The target is [ribosomal protein bS18]-alanine N-acetyltransferase from Persephonella.

Target sequence: MKIKKKDLRIADFRQEYLPQVEEILKENFQYPWSSQKILSSNSFSVKKVVIYENKILGFFSGEIIFSEGSITMIAVKKEFQNKGIGSFIMDWFIKLTKEKGVKDIWLEVSEKNKKAIRFYEKLGFIVENVRKNYYRDGSDALIMRLPVNAW

Starting nanobody sequence, numbered sequentially along the chain: EVQLVESGGRLVRTGGSLRLSCAASGFTSSPYAMGWFRQAPGKEREVVAAIFLSDDSTWHADSVKGRFTISRDNAKNTVYLQMNSLKPEDTAVYYCAAKLFPGGFLLRWDYWGQGTQVTVSS

Folding the sequences together gives this model.
Amino acid sequence: MKIKKKDLRIADFRQEYLPQVEEILKENFQYPWSSQKILSSNSFSVKKVVIYENKILGFFSGEIIFSEGSITMIAVKKEFQNKGIGSFIMDWFIKLTKEKGVKDIWLEVSEKNKKAIRFYEKLGFIVENVRKNYYRDGSDALIMRLPVNAW
Amino acid sequence: EVQLVESGGRLVRTGGSLRLSCAASGFTSSPYAMGWFRQAPGKEREVVAAIFLSDDSTWHADSVKGRFTISRDNAKNTVYLQMNSLKPEDTAVYYCAAKLFPGGFLLRWDYWGQGTQVTVSS
Repeated sequence: MKIKKKDLRIADFRQEYLPQVEEILKENFQYPWSSQKILSSNSFSVKKVVIYENKILGFFSGEIIFSEGSITMIAVKKEFQNKGIGSFIMDWFIKLTKEKGVKDIWLEVSEKNKKAIRFYEKLGFIVENVRKNYYRDGSDALIMRLPVNAW
Repeated sequence: EVQLVESGGRLVRTGGSLRLSCAASGFTSSPYAMGWFRQAPGKEREVVAAIFLSDDSTWHADSVKGRFTISRDNAKNTVYLQMNSLKPEDTAVYYCAAKLFPGGFLLRWDYWGQGTQVTVSS
């Protein structure tokens, strides 16, 4: 199935999207977030879905607080991976952070997830630190940063 | 060895006040942030308030804004949570935590206290 980028939409996460988001996370992660974690929100939370033809193709969870942004979860429905949806979400979030006066975007990624690391490096993320033995499989977490500038 | 020791949790009536304290020791350099979290039975732990040590900026969850205030005494390495107008839904174990590095408020907090129980009765 071809994806037309002009038909992709970023929308606020809503409770009715929960089953579709849960399915996306289950197919992507060995230890997916609980329903409570997907539903939880604070004044600094940014939770969005990517909609295409009334289907949920992606989920994003991040934060904006003071001058910091972060990505806590980004996942794309497996069938639609490698079709630019991840980049679409990231370009949108980077633009939002610039509008909000954010200085840096942060994320954590397993050292073993080479595909995700390459994706973030192409966007300009750099490794700033390592948390040893952070994940349940014993892998290290890379702490990555993207500096952003206001226009 | 970093240690965070909470104190001040107790039973209190609805509408009452409490002040929680967190004594911090063993840091070789100041953490980026200190915070209070809480966990009610059967619920996931949630962030209540945070203080950023570079400039003493504070953040409070909407559920406690106007009632709870985080503060610190740098000379004593102590972080406080003043809790006013307490409600039964504030009943939880309250944890002090420290975050060593900037980046991602919901990302890993590095050190945790053992917790102090706050119980609010009707």

All structures and binding effects described here are computed predictions, not measurements.

## Trial 1: T58Y

The binder's T58, in CDR2, only grazes target F66 and is replaced by tyrosine. Computed binding is essentially unchanged, and the starting design stays. The tyrosine also only grazes F66, so its larger ring seems to add little to the interface.

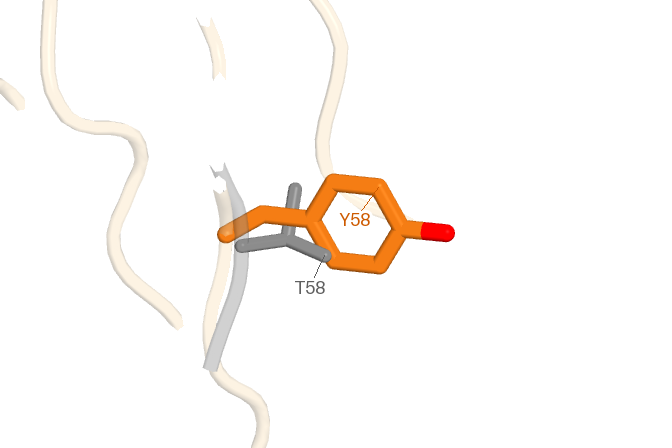
T58Y, with the old side chain gray and the new one orange; target residues, blue in other close-ups, are too distant to be drawn. Here and below, any dashes link polar atoms that lie close in one sampled model; a bond that most other predictions lack is treated as absent in the text.

## Trial 2: D110W

Tryptophan replaces the binder's D110, a CDR3 residue that forms a salt bridge with R131 on a target strand. The variant is inferior to the starting design by the score and is set aside. It has no reliable modelled pose, but the likely cost is the lost charge pair, perhaps together with the bulk of the indole ring.

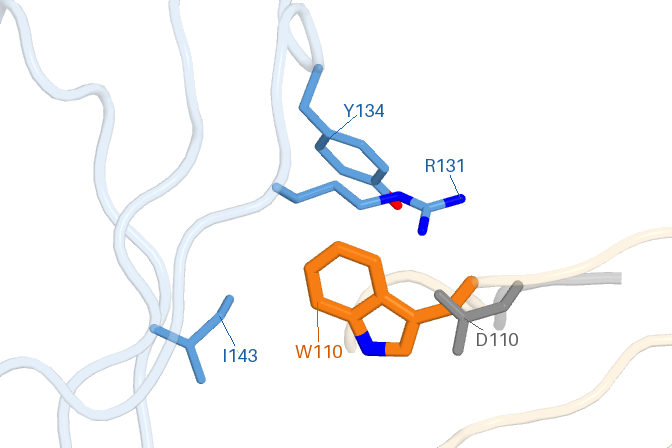
D110W, shown with target R131, Y134 and I143.

## Trial 3: L106Q

In CDR3, L106 rests against target F44 and E63, and its backbone hydrogen-bonds to E63. With glutamine in its place, computed binding goes up, and L106Q is carried forward in the best design so far.

Q106 keeps the backbone bond and the packing with E63 but leaves F44. Elsewhere, binder L107 gains contact with target T72, while some contacts lapse, including binder W59 with target I65. These shifts do not clearly explain the gain. An amide may simply suit the surroundings of the charged E63 better than a hydrocarbon does.

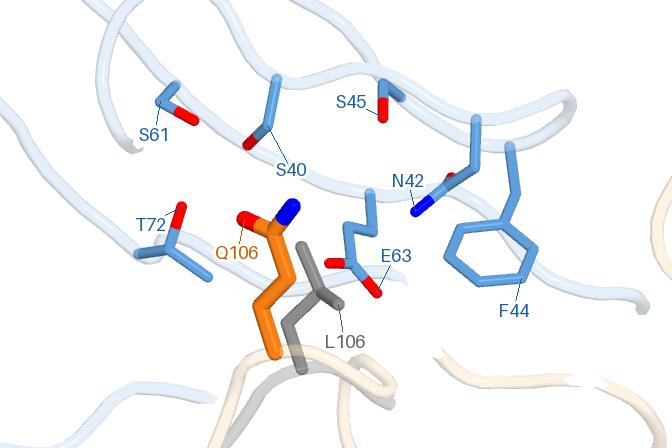
L106Q among target residues that include S40, F44, S45 and E63.

## Trial 4: F101Y

The CDR3 residue F101 lies against N129 and R131 on a target strand, and replacement by tyrosine adds a hydroxyl to its ring. The calculation rates the variant about level with the best design so far, so F101 stays. Y101 keeps that packing, reaches target I143 and hydrogen-bonds to N129. The new bond may only repay the cost of taking the hydroxyl out of water.

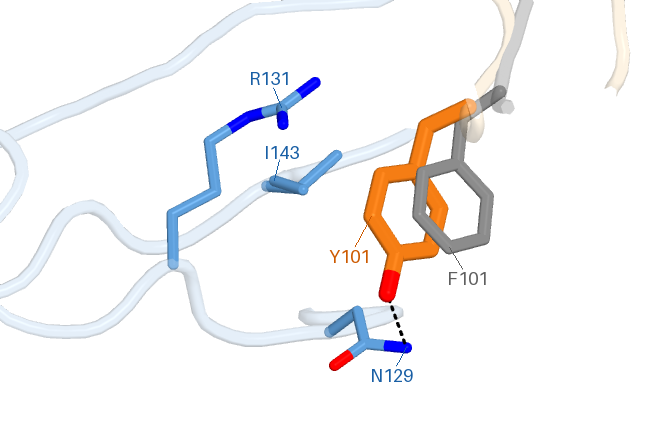
F101Y beside target N129, R131 and I143.

## Trial 5: F101E

Glutamate now replaces the same binder ring next to target N129 and R131. This replacement is disfavored by the calculation and is dropped. Although an acid could in principle pair with R131, E101 makes no lasting contact with the target. The site probably needs a broad packing surface more than another negative charge.

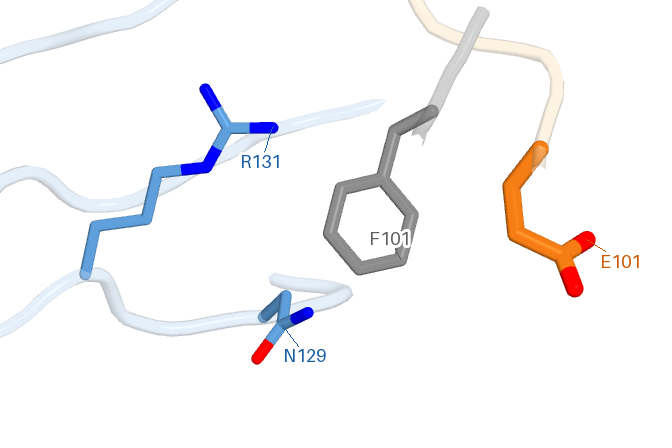
F101E with target N129 and R131.

## Trial 6: G104R

G104 in CDR3, whose backbone hydrogen-bonds to target S70, becomes arginine. Computed binding goes down, and glycine is retained.

R104 lies against target T72 and forms a salt bridge with target E108, while binder L107 loses its contacts with those same residues. The long side chain appears to displace a neighbor, and the new salt bridge does not seem to cover the cost.

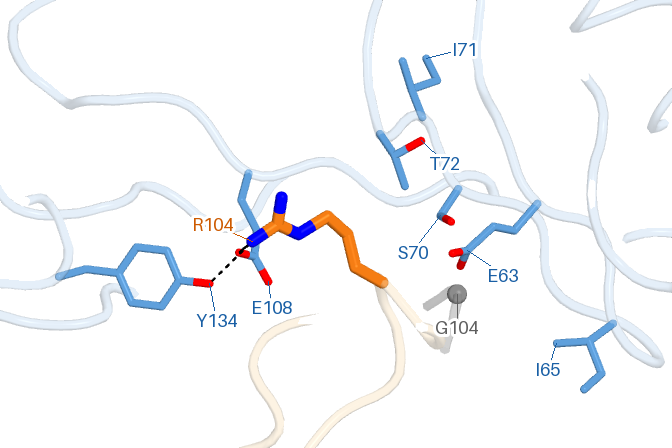
G104R and nearby target residues, including S70, T72 and E108.

## Trial 7: Y32H and P102W

Histidine replaces Y32 in CDR1, which only brushes target E68, and tryptophan replaces P102 in CDR3, which sits against target E68 and W106. By the score, the pair is inferior to the best design so far, and neither is kept.

H32 hydrogen-bonds to E68, and W102 adds target I65 to the proline's partners, so the contacts do not explain the decline. Proline may help hold CDR3 in shape, but the effects of the two replacements cannot be separated.

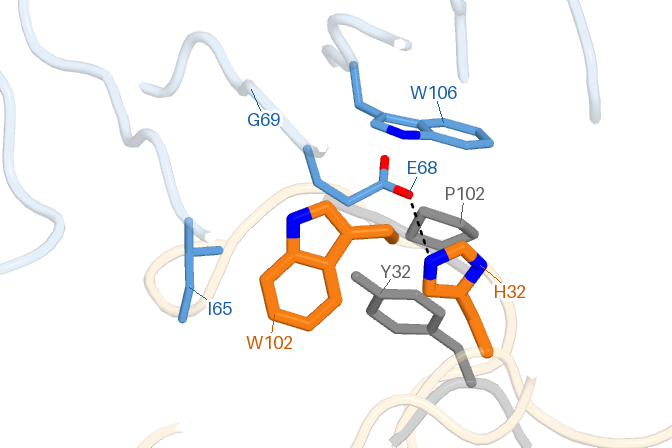
Y32H and P102W with target I65, E68, G69 and W106.

## Trial 8: Q106H and D110Y

This trial replaces the binder's Q106, which meets target E63 through packing and a backbone hydrogen bond, and its D110, the salt-bridge partner of target R131. The combination of histidine and tyrosine is strongly disfavored by the calculation and is discarded. The modelled pose is too uncertain to assign contacts. Losing the salt bridge is a plausible cause, in line with D110W, though the histidine may contribute.

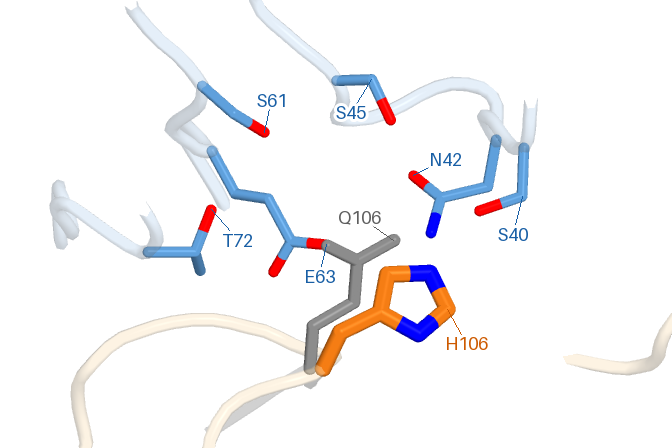
Q106H among target residues that include S40, S45 and E63.

## Trial 9: D110K

Lysine replaces binder D110, reversing the charge that pairs with target R131. Computed binding goes down sharply, and aspartate stays. No dependable pose emerges, but lysine would be expected to turn an attraction into a repulsion. Every variant tried without D110 fares poorly, which suggests that its salt bridge helps anchor the binder.

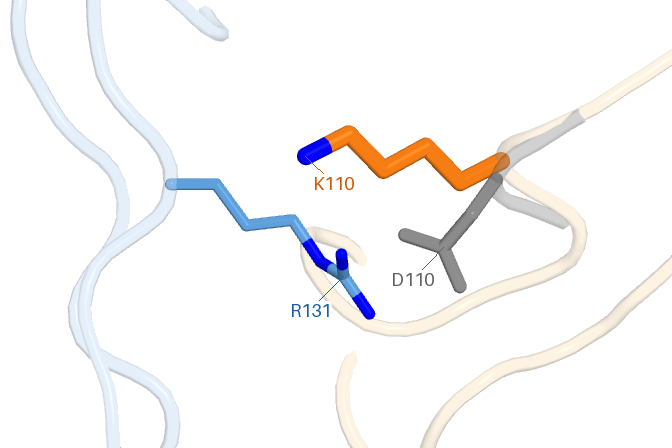
D110K laid onto the earlier design's pose, with target R131.

## Trial 10: F52H and R108N

In CDR2, F52 contacts target I65 and F66 and becomes histidine. In CDR3, R108 lies against target Y134 and becomes asparagine. The variant is superior by the score and becomes the best design so far, carrying both replacements along with L106Q.

H52 keeps F66 but gives up I65, and N108 hydrogen-bonds to target E108 and Y134. Binder Y32 now meets F66, and binder W59 meets both I65 and F66. Either closer aromatic packing around F66 or the new hydrogen bonds could account for the gain, and this trial alone cannot tell which.

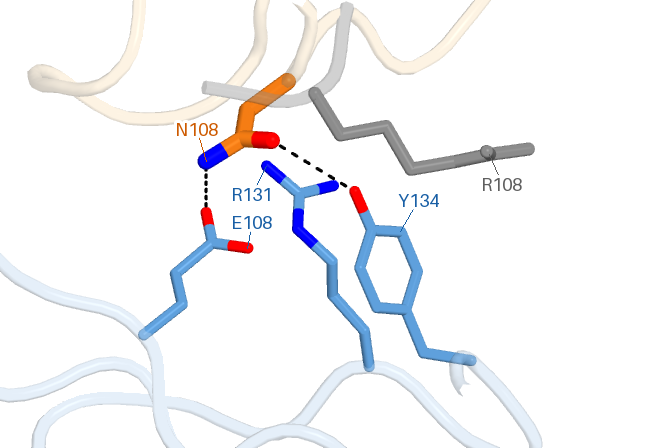
R108N with target E108, R131 and Y134.

## Trial 11: G104A

Alanine replaces binder G104, whose backbone at this stage hydrogen-bonds to target E63 and S70. Computed binding holds about steady, so the replacement is not adopted. A104 preserves those bonds, although binder Q106 loses a hydrogen bond to target S40. Taken with G104R, this suggests there is room for a methyl group but not for a long, charged side chain.

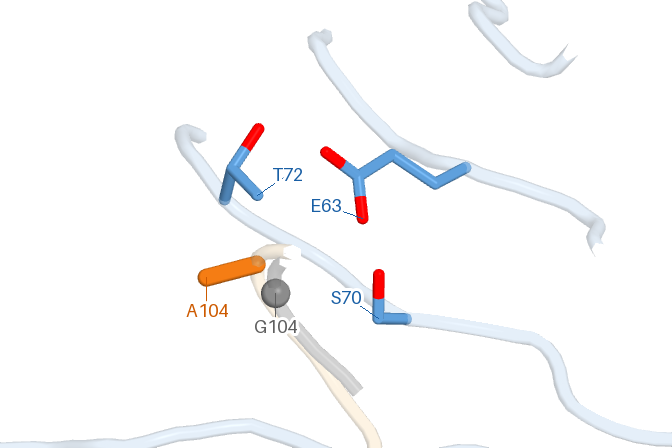
G104A beside target E63, S70 and T72.

## Trial 12: F101Q

Binder F101, now resting on target N129 and I143, is replaced by glutamine. The result is inferior by the score, and phenylalanine remains. Q101 only skims target N129, R131 and I143, and hydrogen bonds from binder G104 to target E63 and from binder Q106 to target S40 disappear. Since glutamine is neutral, the missing ring is a likelier common cause for this result and that of F101E than charge is.

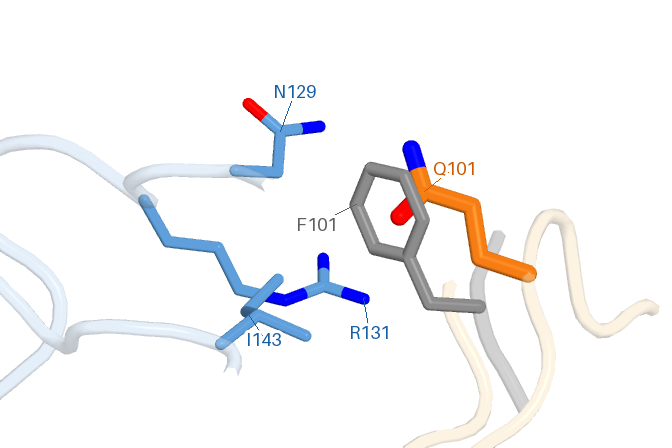
F101Q with target N129, R131 and I143.

## Trial 13: T58V and F105H

Valine replaces binder T58, still in marginal contact with target F66. Histidine replaces F105 in CDR3, which nestles against target F44, I65 and F66 and hydrogen-bonds to target E63 through its backbone. Computed binding goes down steeply, and both replacements are rejected.

V58 remains marginal, whereas H105 leaves the hydrophobic patch for target T72 and E108. The backbone bonds from binder positions 104 and 105 to E63 are lost, as is the contact of binder Y32 with F66. The smaller, more polar ring at 105 is the likelier cause, although it is not tested alone.

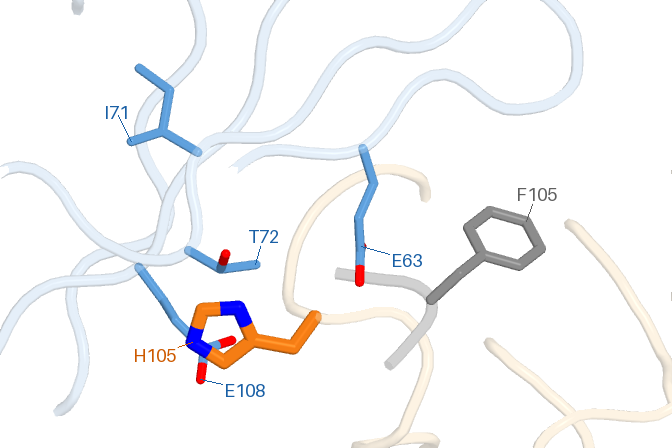
F105H, with the old binder laid onto the new pose, beside target E63, I71, T72 and E108.

## Trial 14: F101I

Isoleucine takes the place of binder F101 against target N129 and I143. The calculation disfavors it, and the best design so far is unchanged. I101 keeps both partners and also reaches target W106, so the contacts alone do not explain the result. Of the replacements tried here, only tyrosine matches phenylalanine, which suggests that a flat aromatic ring matters more than hydrophobicity alone.

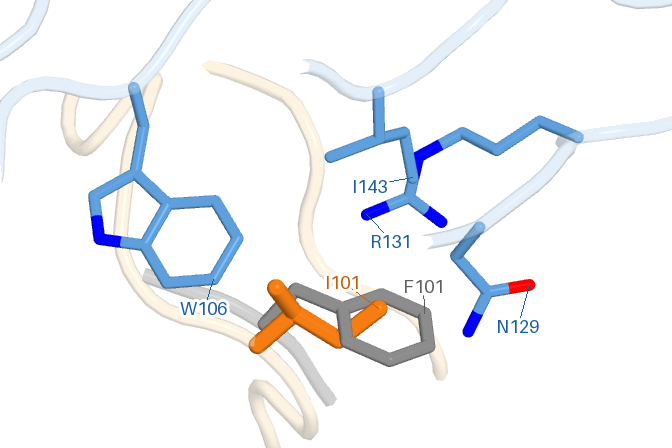
F101I with target W106, N129, R131 and I143.

## Trial 15: N108R

Binder N108, which hydrogen-bonds to target E108 and Y134, returns to arginine. This replacement is favored by the calculation and is kept.

R108 gives up those hydrogen bonds and lies against Y134. Its long side chain and flat, positively charged tip may suit the tyrosine ring better than a short amide does. The variant differs from the trial 3 design only by F52H and ranks above it, so the gain in trial 10 can be credited to the histidine.

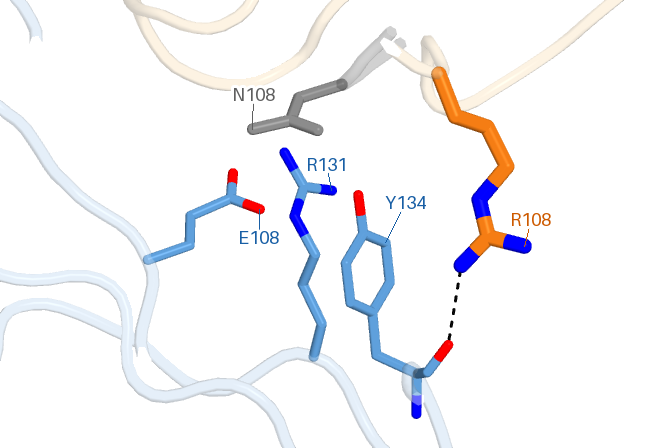
N108R with target E108, R131 and Y134.

## The resulting design and what the target favors

The overall best design is that of trial 15. It differs from the start by F52H and L106Q, is far superior to it by the score, and has a confidently predicted interface.

Final sequence: EVQLVESGGRLVRTGGSLRLSCAASGFTSSPYAMGWFRQAPGKEREVVAAIHLSDDSTWHADSVKGRFTISRDNAKNTVYLQMNSLKPEDTAVYYCAAKLFPGGFQLRWDYWGQGTQVTVSS

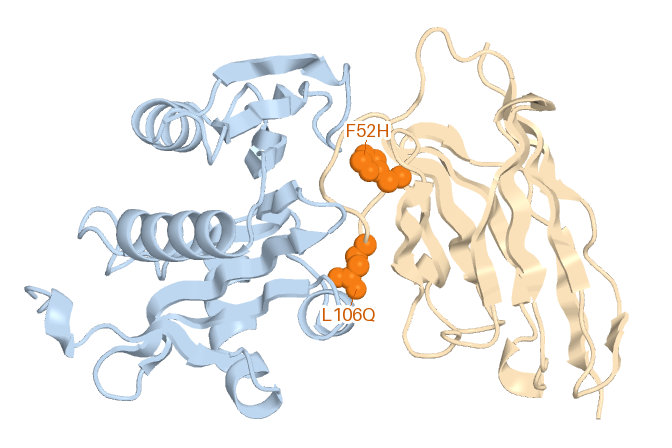
The whole final complex, with the target pale blue, the binder pale orange and the side chains of F52H and L106Q as orange spheres.

The predictions favor a binder that covers the target's hydrophobic patch of F44, I65 and F66 with aromatic rings. Binder W59 and F105 span this patch, while Y32 and H52 adjoin F66. At position 52, histidine is preferred to phenylalanine, possibly because it lets neighboring rings settle closer.

CDR3 carries most of the remaining interface, with its backbone at positions 104 to 106 hydrogen-bonding to target E63. The predictions favor glycine or alanine at 104 and glutamine over leucine at 106, where the final model shows hydrogen bonds to target S40 and S45. They also favor phenylalanine or tyrosine at 101 against target N129 and I143, arginine at 108 against target Y134, and aspartate at 110 paired with target R131.

The replacements to avoid, on these predictions, are those that remove or reverse the charge at binder position 110, take the aromatic ring from 101 or put a long side chain at 104. Binder F105, Y32 and P102 are also best retained, though that evidence comes only from paired replacements. An added hydrogen bond or salt bridge does not by itself raise computed binding, especially when it comes at the expense of existing packing.